Editing an antibody Fv against L-dopachrome isomerase

The target was L-dopachrome isomerase from Alphaproteobacteria: MPYLTVYTNVEAEDMTRLSELAAELTAKVLHKPVSYVVTNFIYNEAMAFGGKAQNKGALVELKSIGLGDKDKFVAEITAFLSEKLQISNTQNIAIALTDAPAPYTACAGRTFG

The starting Fv, with VH and VL each numbered sequentially, was: VH: QVQLVQSGAEVKKPGSSVKVSCKSSGGSIDKYAVSWVRQAPGQGLDWMGGIMHMLGYTAYAQKFQGRVTISADIFSNTAYMELNSLTSEDTAVYFCAREGDLAPPVPLAVWGQGTTVTVSS VL: QSALTQPPAVSGTPGQRVTISCSGSDSIDGDILFNWYQQFPGTAPKLLIYSNNKRPSVVPDRFSGSKSGTSASLAISGLQSEDEAEYYCAAFDYLKNVWVFGGGTQLTVL

All structures and binding effects described here came from computed predictions, not measurements.

The first variant combined VH Asp30→Gln and VL Tyr94→Ile. The aspartate had formed a salt bridge with target Arg110, while the tyrosine lay against target Ala27 and Lys28 and shared a backbone hydrogen bond with Val34. The resulting Fv was predicted to bind far more loosely than its parent, the best design so far. It could not be placed reliably on the target, though losing both a charge pair and an aromatic surface was a plausible cause.

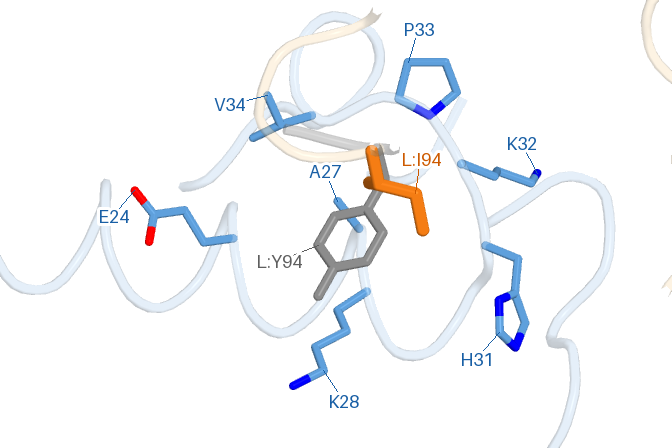
VL Tyr94→Ile is shown near target Ala27, Lys28 and Val34, with the old side chain gray, the new one orange and target residues blue. Only one of the repeated predictions is pictured each time, with dashes for its possible hydrogen bonds; a bond that most other predictions lack is treated as absent in the text.

Next came VH Ala33→Leu and VL Asp29→Ser, at residues that had only grazed target Tyr36 and Lys28, respectively. Following these edits, the complex showed impaired binding in the prediction. No dependable structure emerged, and the slight original contacts did not explain the loss.

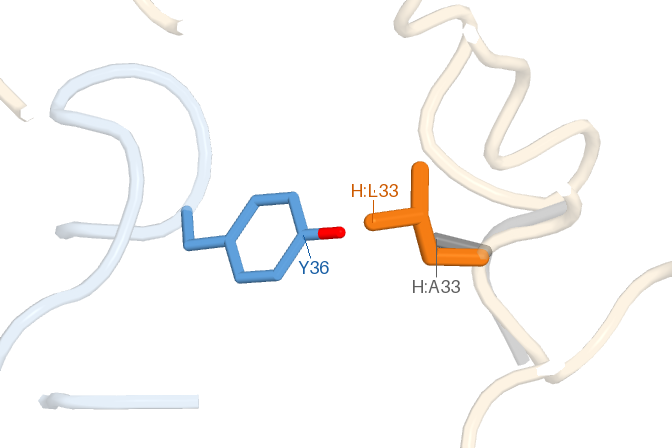
VH Ala33→Leu is shown beside target Tyr36.

VL Leu33→Ala and VL Leu95→Tyr replaced leucines that had rested on target His31 and Glu24, respectively. This variant was a weaker predicted binder than the parent. Its placement was uncertain, but alanine may have been too short to cover the histidine, or tyrosine too bulky for its site.

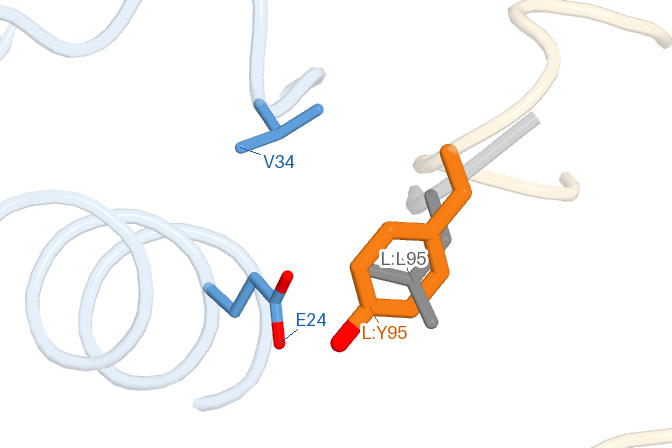
VL Leu95→Tyr is shown with target Glu24 and Val34.

VH Tyr57→Val, VL Phe92→Leu and VL Asn97→Glu were evaluated together. The tyrosine had touched target Ser35 and Tyr36 and hydrogen-bonded to the Ser35 backbone. Both VL residues had touched target Pro33, and the asparagine also hydrogen-bonded to Ser35. The resulting Fv was predicted to bind more tightly and became the parent. Valine kept only the packing against Ser35, and leucine stayed on Pro33. Glutamate preserved the asparagine's contacts while adding packing against target Val34 and Ser35 and hydrogen bonds to their backbone. A carboxylate reaching backbone amides was a likely benefit, although no edit was isolated.

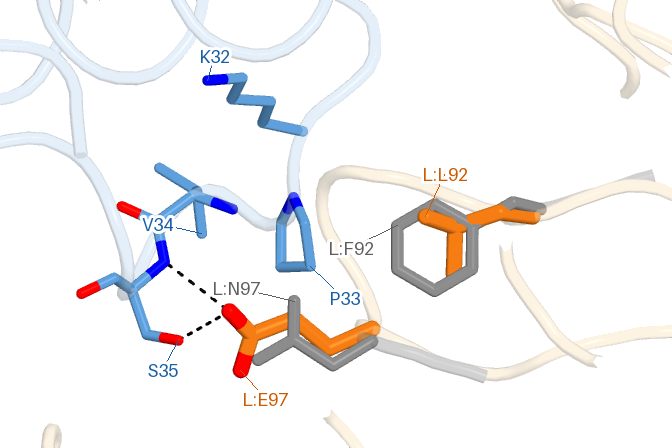
VL Asn97→Glu and VL Phe92→Leu are shown along target Pro33, Val34 and Ser35.

VL Asp29→Arg and VL Asp31→Lys reversed two charges in CDR-L1. In the new parent, these aspartates had formed salt bridges with target Lys28 and Lys72, respectively, and VL Asp31 also made a backbone hydrogen bond to target His31. Following the reversals, predicted binding was severely impaired. The complex could not be modelled with confidence, but positive side chains facing two lysines would probably have been repelled.

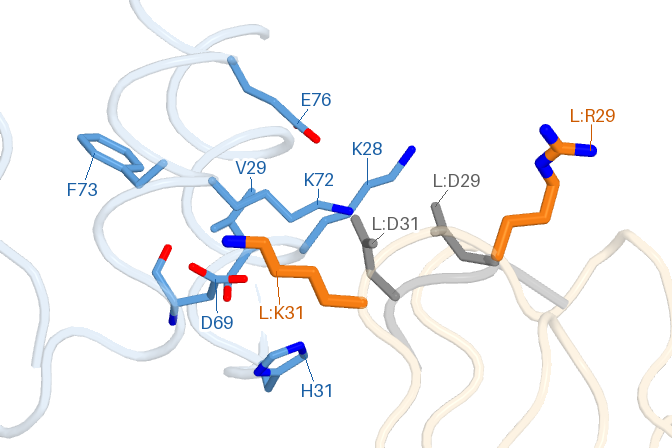
VL Asp31→Lys and VL Asp29→Arg are laid onto the parent's pose near target Lys28, His31 and Lys72.

VH Val57→Phe enlarged a residue touching target Ser35, and VL Glu97→Asp shortened the one bonded to the target backbone at Val34 and Ser35. This variant was computed to be a weaker binder than the parent. Phenylalanine reached target Tyr36, while aspartate kept the Pro33 contact and a hydrogen bond to Ser35 but lost both bonds to the backbone. Since the charge was unchanged, the reach of glutamate's extra methylene probably mattered.

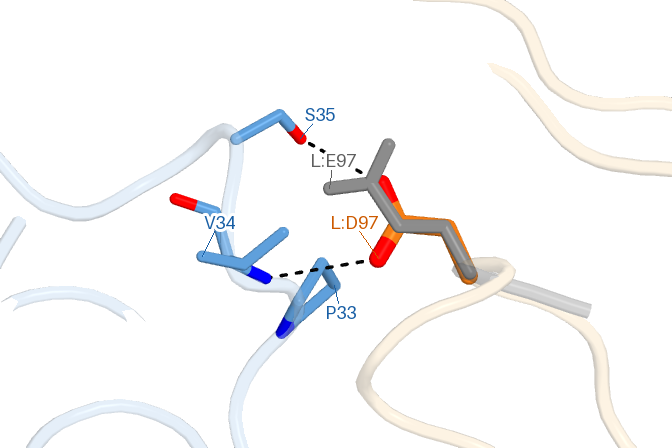
VL Glu97→Asp is shown with target Pro33, Val34 and Ser35.

VH Asp30→Tyr and VL Asp31→Gln neutralized the partners of target Arg110 and Lys72, respectively. The resulting Fv was expected to bind more loosely than the parent. Both new side chains still touched those residues, but the salt bridges were gone, and VH Met52 and VH Leu55 lost contact with target Phe112. Neutral packing seemed a poor substitute for charge pairing.

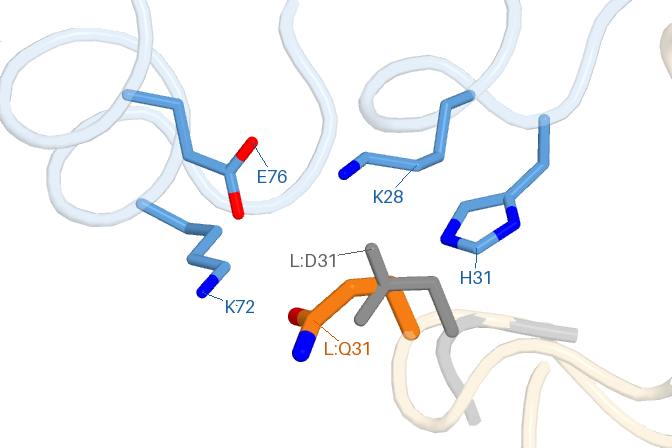
VL Asp31→Gln is shown among target Lys28, His31, Lys72 and Glu76.

Another variant carried VH Asp30→Gln, VH Ala33→Ile and VH Met52→Trp. The aspartate had paired with target Arg110, the alanine had brushed Tyr36, and the methionine had lain against Tyr36 and Phe112. Following these edits, predicted binding fell steeply, and no trustworthy pose was found. Besides the loss of the charge, a rigid indole and a branched isoleucine may have crowded the target's aromatic rings.

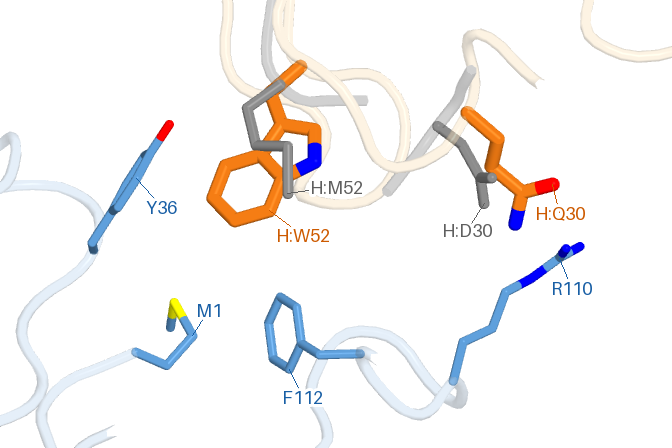
VH Met52→Trp and VH Asp30→Gln are shown with target Tyr36, Arg110 and Phe112.

VH Ala33→Met lengthened the residue at the edge of target Tyr36, and VL Leu92→Phe restored the original ring where leucine had touched target Pro33. This variant was a stronger predicted binder and was carried forward. The methionine still only grazed Tyr36, and the phenylalanine sat on Pro33. VL Leu95 gained contact with target Val34, while some packing elsewhere was lost. Aromatic rings often stack well on proline, but the contacts did not clearly explain the gain.

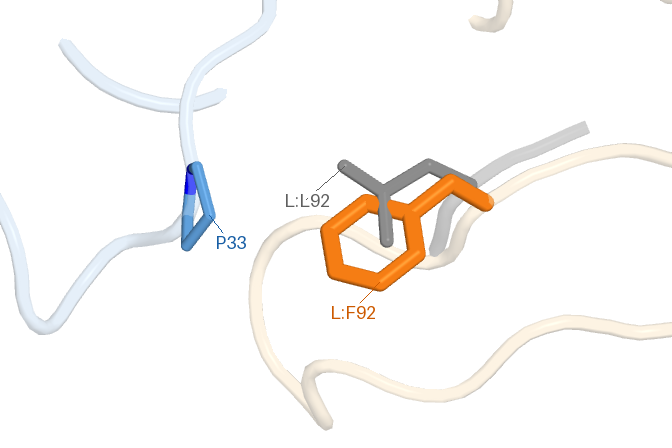
VL Leu92→Phe is shown beside target Pro33.

The next pair was VH Pro107→Lys and VL Asp29→Ser. The proline had made no lasting target contact, whereas the aspartate had formed a salt bridge with target Lys28. The resulting Fv was predicted to bind more tightly and became the parent. Neither new residue held the target, but VH Met33 settled against target Pro33 and Tyr36, and VH Glu99 hydrogen-bonded to Tyr36. These indirect gains may have outweighed losing the salt bridge and the bond from VL Glu97 to target Val34.

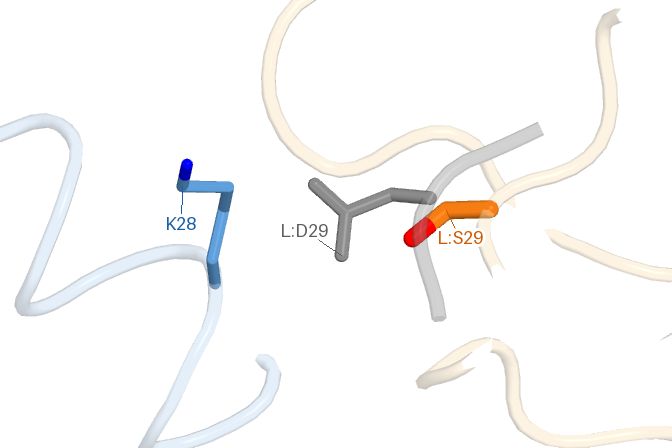
VL Asp29→Ser is shown beside target Lys28.

VH Pro105→Thr, VL Leu33→Phe and VL Phe92→Ile came next. The proline had skimmed target His31, the leucine had rested on it, and the phenylalanine had covered target Pro33. Following these edits, the modelled complex showed greatly impaired binding. The new residues near His31 made much the same contacts, but isoleucine scarcely reached Pro33, and VH Met33 lost it too. Uncovering that target proline probably contributed.

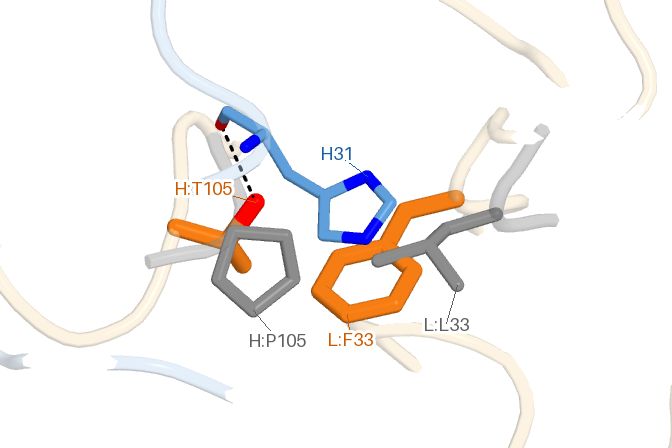
VL Leu33→Phe and VH Pro105→Thr are shown around target His31.

VH Tyr32→His and VH Asp101→Ser changed residues in CDR-H1 and CDR-H3 that had no persistent contact with the target. This variant was computed to be a stronger binder, and both edits were kept. Neither replacement engaged the target, so the contacts left the improvement unexplained.

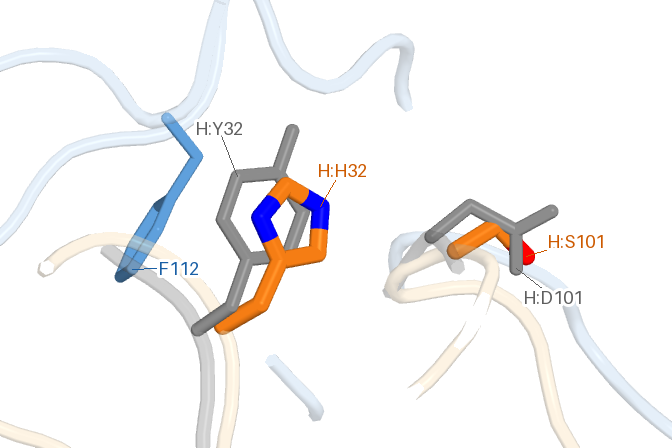
VH Tyr32→His and VH Asp101→Ser are shown with target Phe112.

VH Asp30→Tyr, VH Lys31→Glu and VH Pro105→Leu were then evaluated. The aspartate had paired with target Arg110, and the proline had brushed target His31. The lysine, despite lying near the positive Arg110, had touched target Phe112 and hydrogen-bonded to the backbone of Thr111 and Gly113. The resulting Fv was predicted to bind far more loosely than the parent. Tyrosine merely leaned on Arg110, and the other two new residues had no stable contact. Glutamate cannot donate hydrogen bonds to backbone oxygens as lysine does, which likely compounded the lost salt bridge.

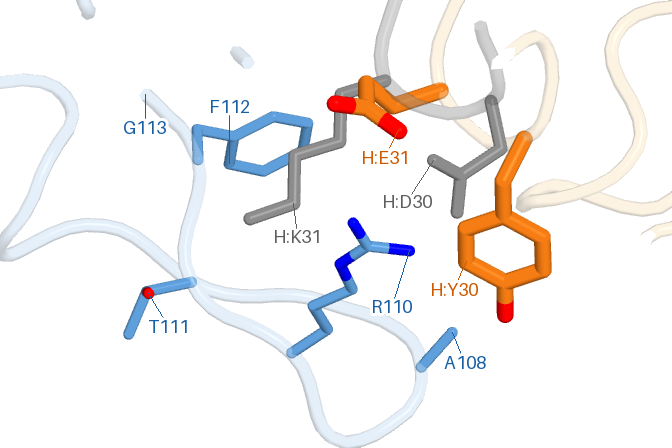
VH Lys31→Glu and VH Asp30→Tyr are shown with target Arg110, Thr111, Phe112 and Gly113.

VH Lys31→Asp replaced the same lysine, alongside VH Met54→Gln at a residue that had lain against target Arg110 and Phe112. Following these edits, computed binding was much poorer. Glutamine kept the Phe112 contact and bonded to the backbone of target Cys107 and Arg110, but aspartate disengaged, and VH Met33 lost its packing. Both acids tried at VH position 31 had now lost contact, suggesting that the target's backbone there mattered more than its nearby arginine.

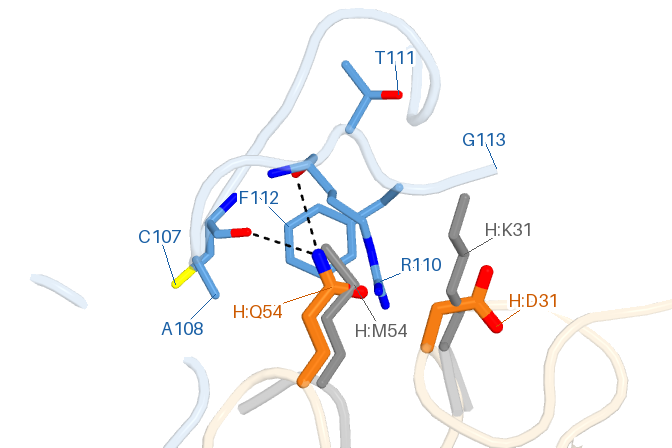
VH Met54→Gln and VH Lys31→Asp are shown with target Cys107, Arg110, Phe112 and Gly113.

VH Pro104→Asn was made alone, at a CDR-H3 residue that had touched target His31, Lys32 and Gly66. This variant was a stronger predicted binder and became the parent. The asparagine made no lasting contact, but neighboring VH Pro105 now lay against target Lys32 and Pro33, and VH Glu99 packed against Tyr36, although VH Val106 and VL Tyr94 left target Pro33. Removing proline's backbone constraint may have let the loop settle more favorably.

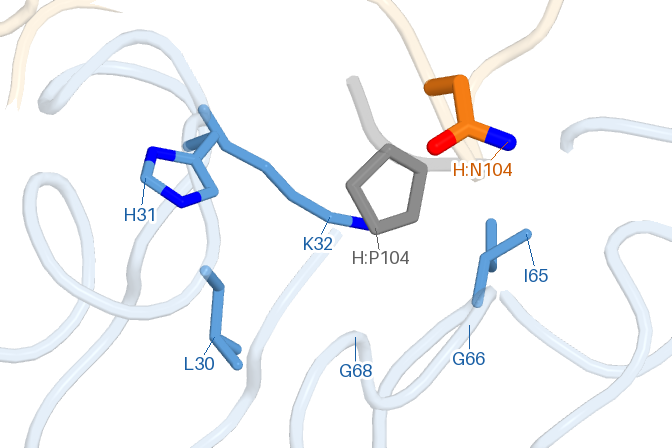
VH Pro104→Asn is shown near target His31, Lys32 and Gly66.

VH Leu102→Gly, VL Leu33→Gln and VL Tyr94→Phe followed. The VH leucine had packed against target Ile65 and Phe112 and made a backbone hydrogen bond to Lys32. The VL leucine had touched target His31, to which the tyrosine was hydrogen-bonded. The resulting Fv was expected to bind more loosely than the parent. Glycine retained only faint contacts, glutamine stayed on His31, and phenylalanine lost the His31 bond and the contact with target Lys28. Either the missing hydrophobic side chain in VH or the missing hydroxyl could have contributed.

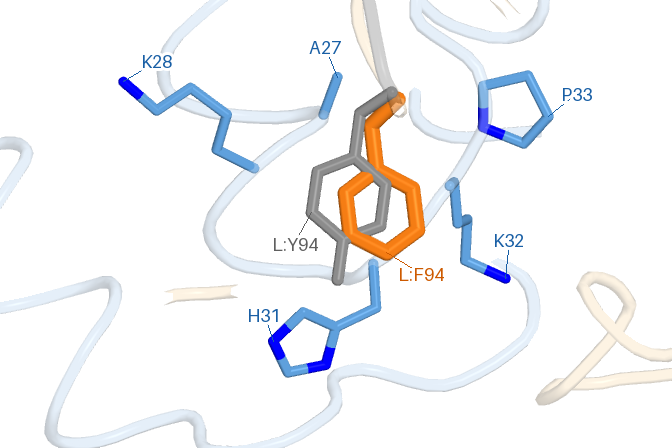
VL Tyr94→Phe is shown with target Ala27, Lys28, His31 and Lys32.

VH Leu55→Ser shortened a residue nestled against target Met1, Tyr36 and Cys107, and VL Phe92→Val removed the ring on target Pro33. Following these edits, predicted binding deteriorated sharply. Neither smaller residue held the target, and VH Met33 and VH Pro105 also lost Pro33. Thinning two largely nonpolar patches at once was the likely cause.

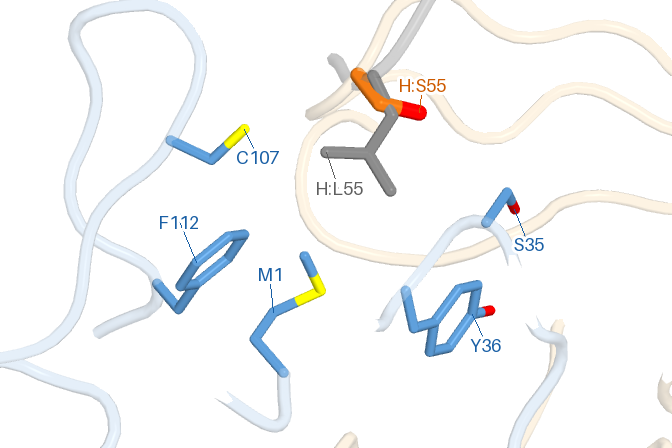
VH Leu55→Ser is shown with target Met1, Tyr36 and Cys107.

The best design overall was therefore the one that acquired VH Pro104→Asn. It also carried Tyr32→His, Ala33→Met, Tyr57→Val, Asp101→Ser and Pro107→Lys in VH, and Asp29→Ser and Asn97→Glu in VL. It was predicted to bind far better than the starting Fv, through a confidently modelled interface.

Its sequence was: VH: QVQLVQSGAEVKKPGSSVKVSCKSSGGSIDKHMVSWVRQAPGQGLDWMGGIMHMLGVTAYAQKFQGRVTISADIFSNTAYMELNSLTSEDTAVYFCAREGSLANPVKLAVWGQGTTVTVSS VL: QSALTQPPAVSGTPGQRVTISCSGSDSISGDILFNWYQQFPGTAPKLLIYSNNKRPSVVPDRFSGSKSGTSASLAISGLQSEDEAEYYCAAFDYLKEVWVFGGGTQLTVL

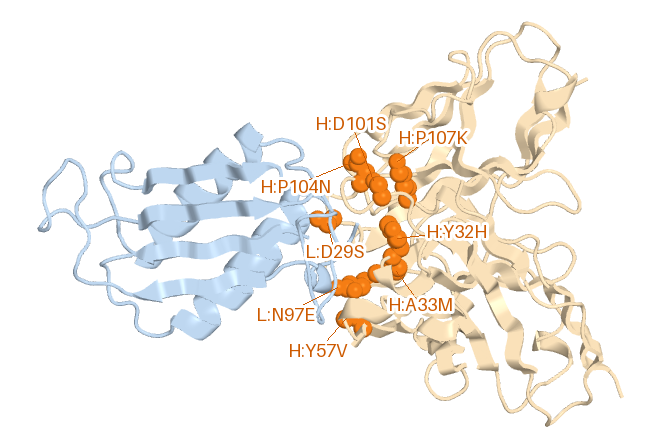
The whole final complex is shown with the target pale blue, the binder pale orange and the side chains that differ from the start as orange spheres.

At the target's C-terminal stretch, the predictions favored an acid at VH position 30 to pair with Arg110, and lysine at VH position 31 to bond to the backbone. They favored flexible nonpolar side chains, VH Met52, Met54, Leu55 and Leu102, over the target surface formed by Met1, Tyr36, Ile65, Cys107 and Phe112. Along target His31 to Ser35, they favored VL Phe92 and VH Met33 against the proline, VL Leu33 and VL Tyr94 against the histidine, and an acid long enough to reach the backbone at VL position 97. Asparagine was preferred to proline at VH position 104, the only preference established by a single edit.

The other preferences were inferred from combined edits, as were the things to avoid. The predictions disfavored neutralizing VH Asp30, placing an acid at VH position 31, facing target Lys28 and Lys72 with positive charges, shortening VL Glu97, trimming the leucines at the interface, and putting a β-branched side chain at VL position 92.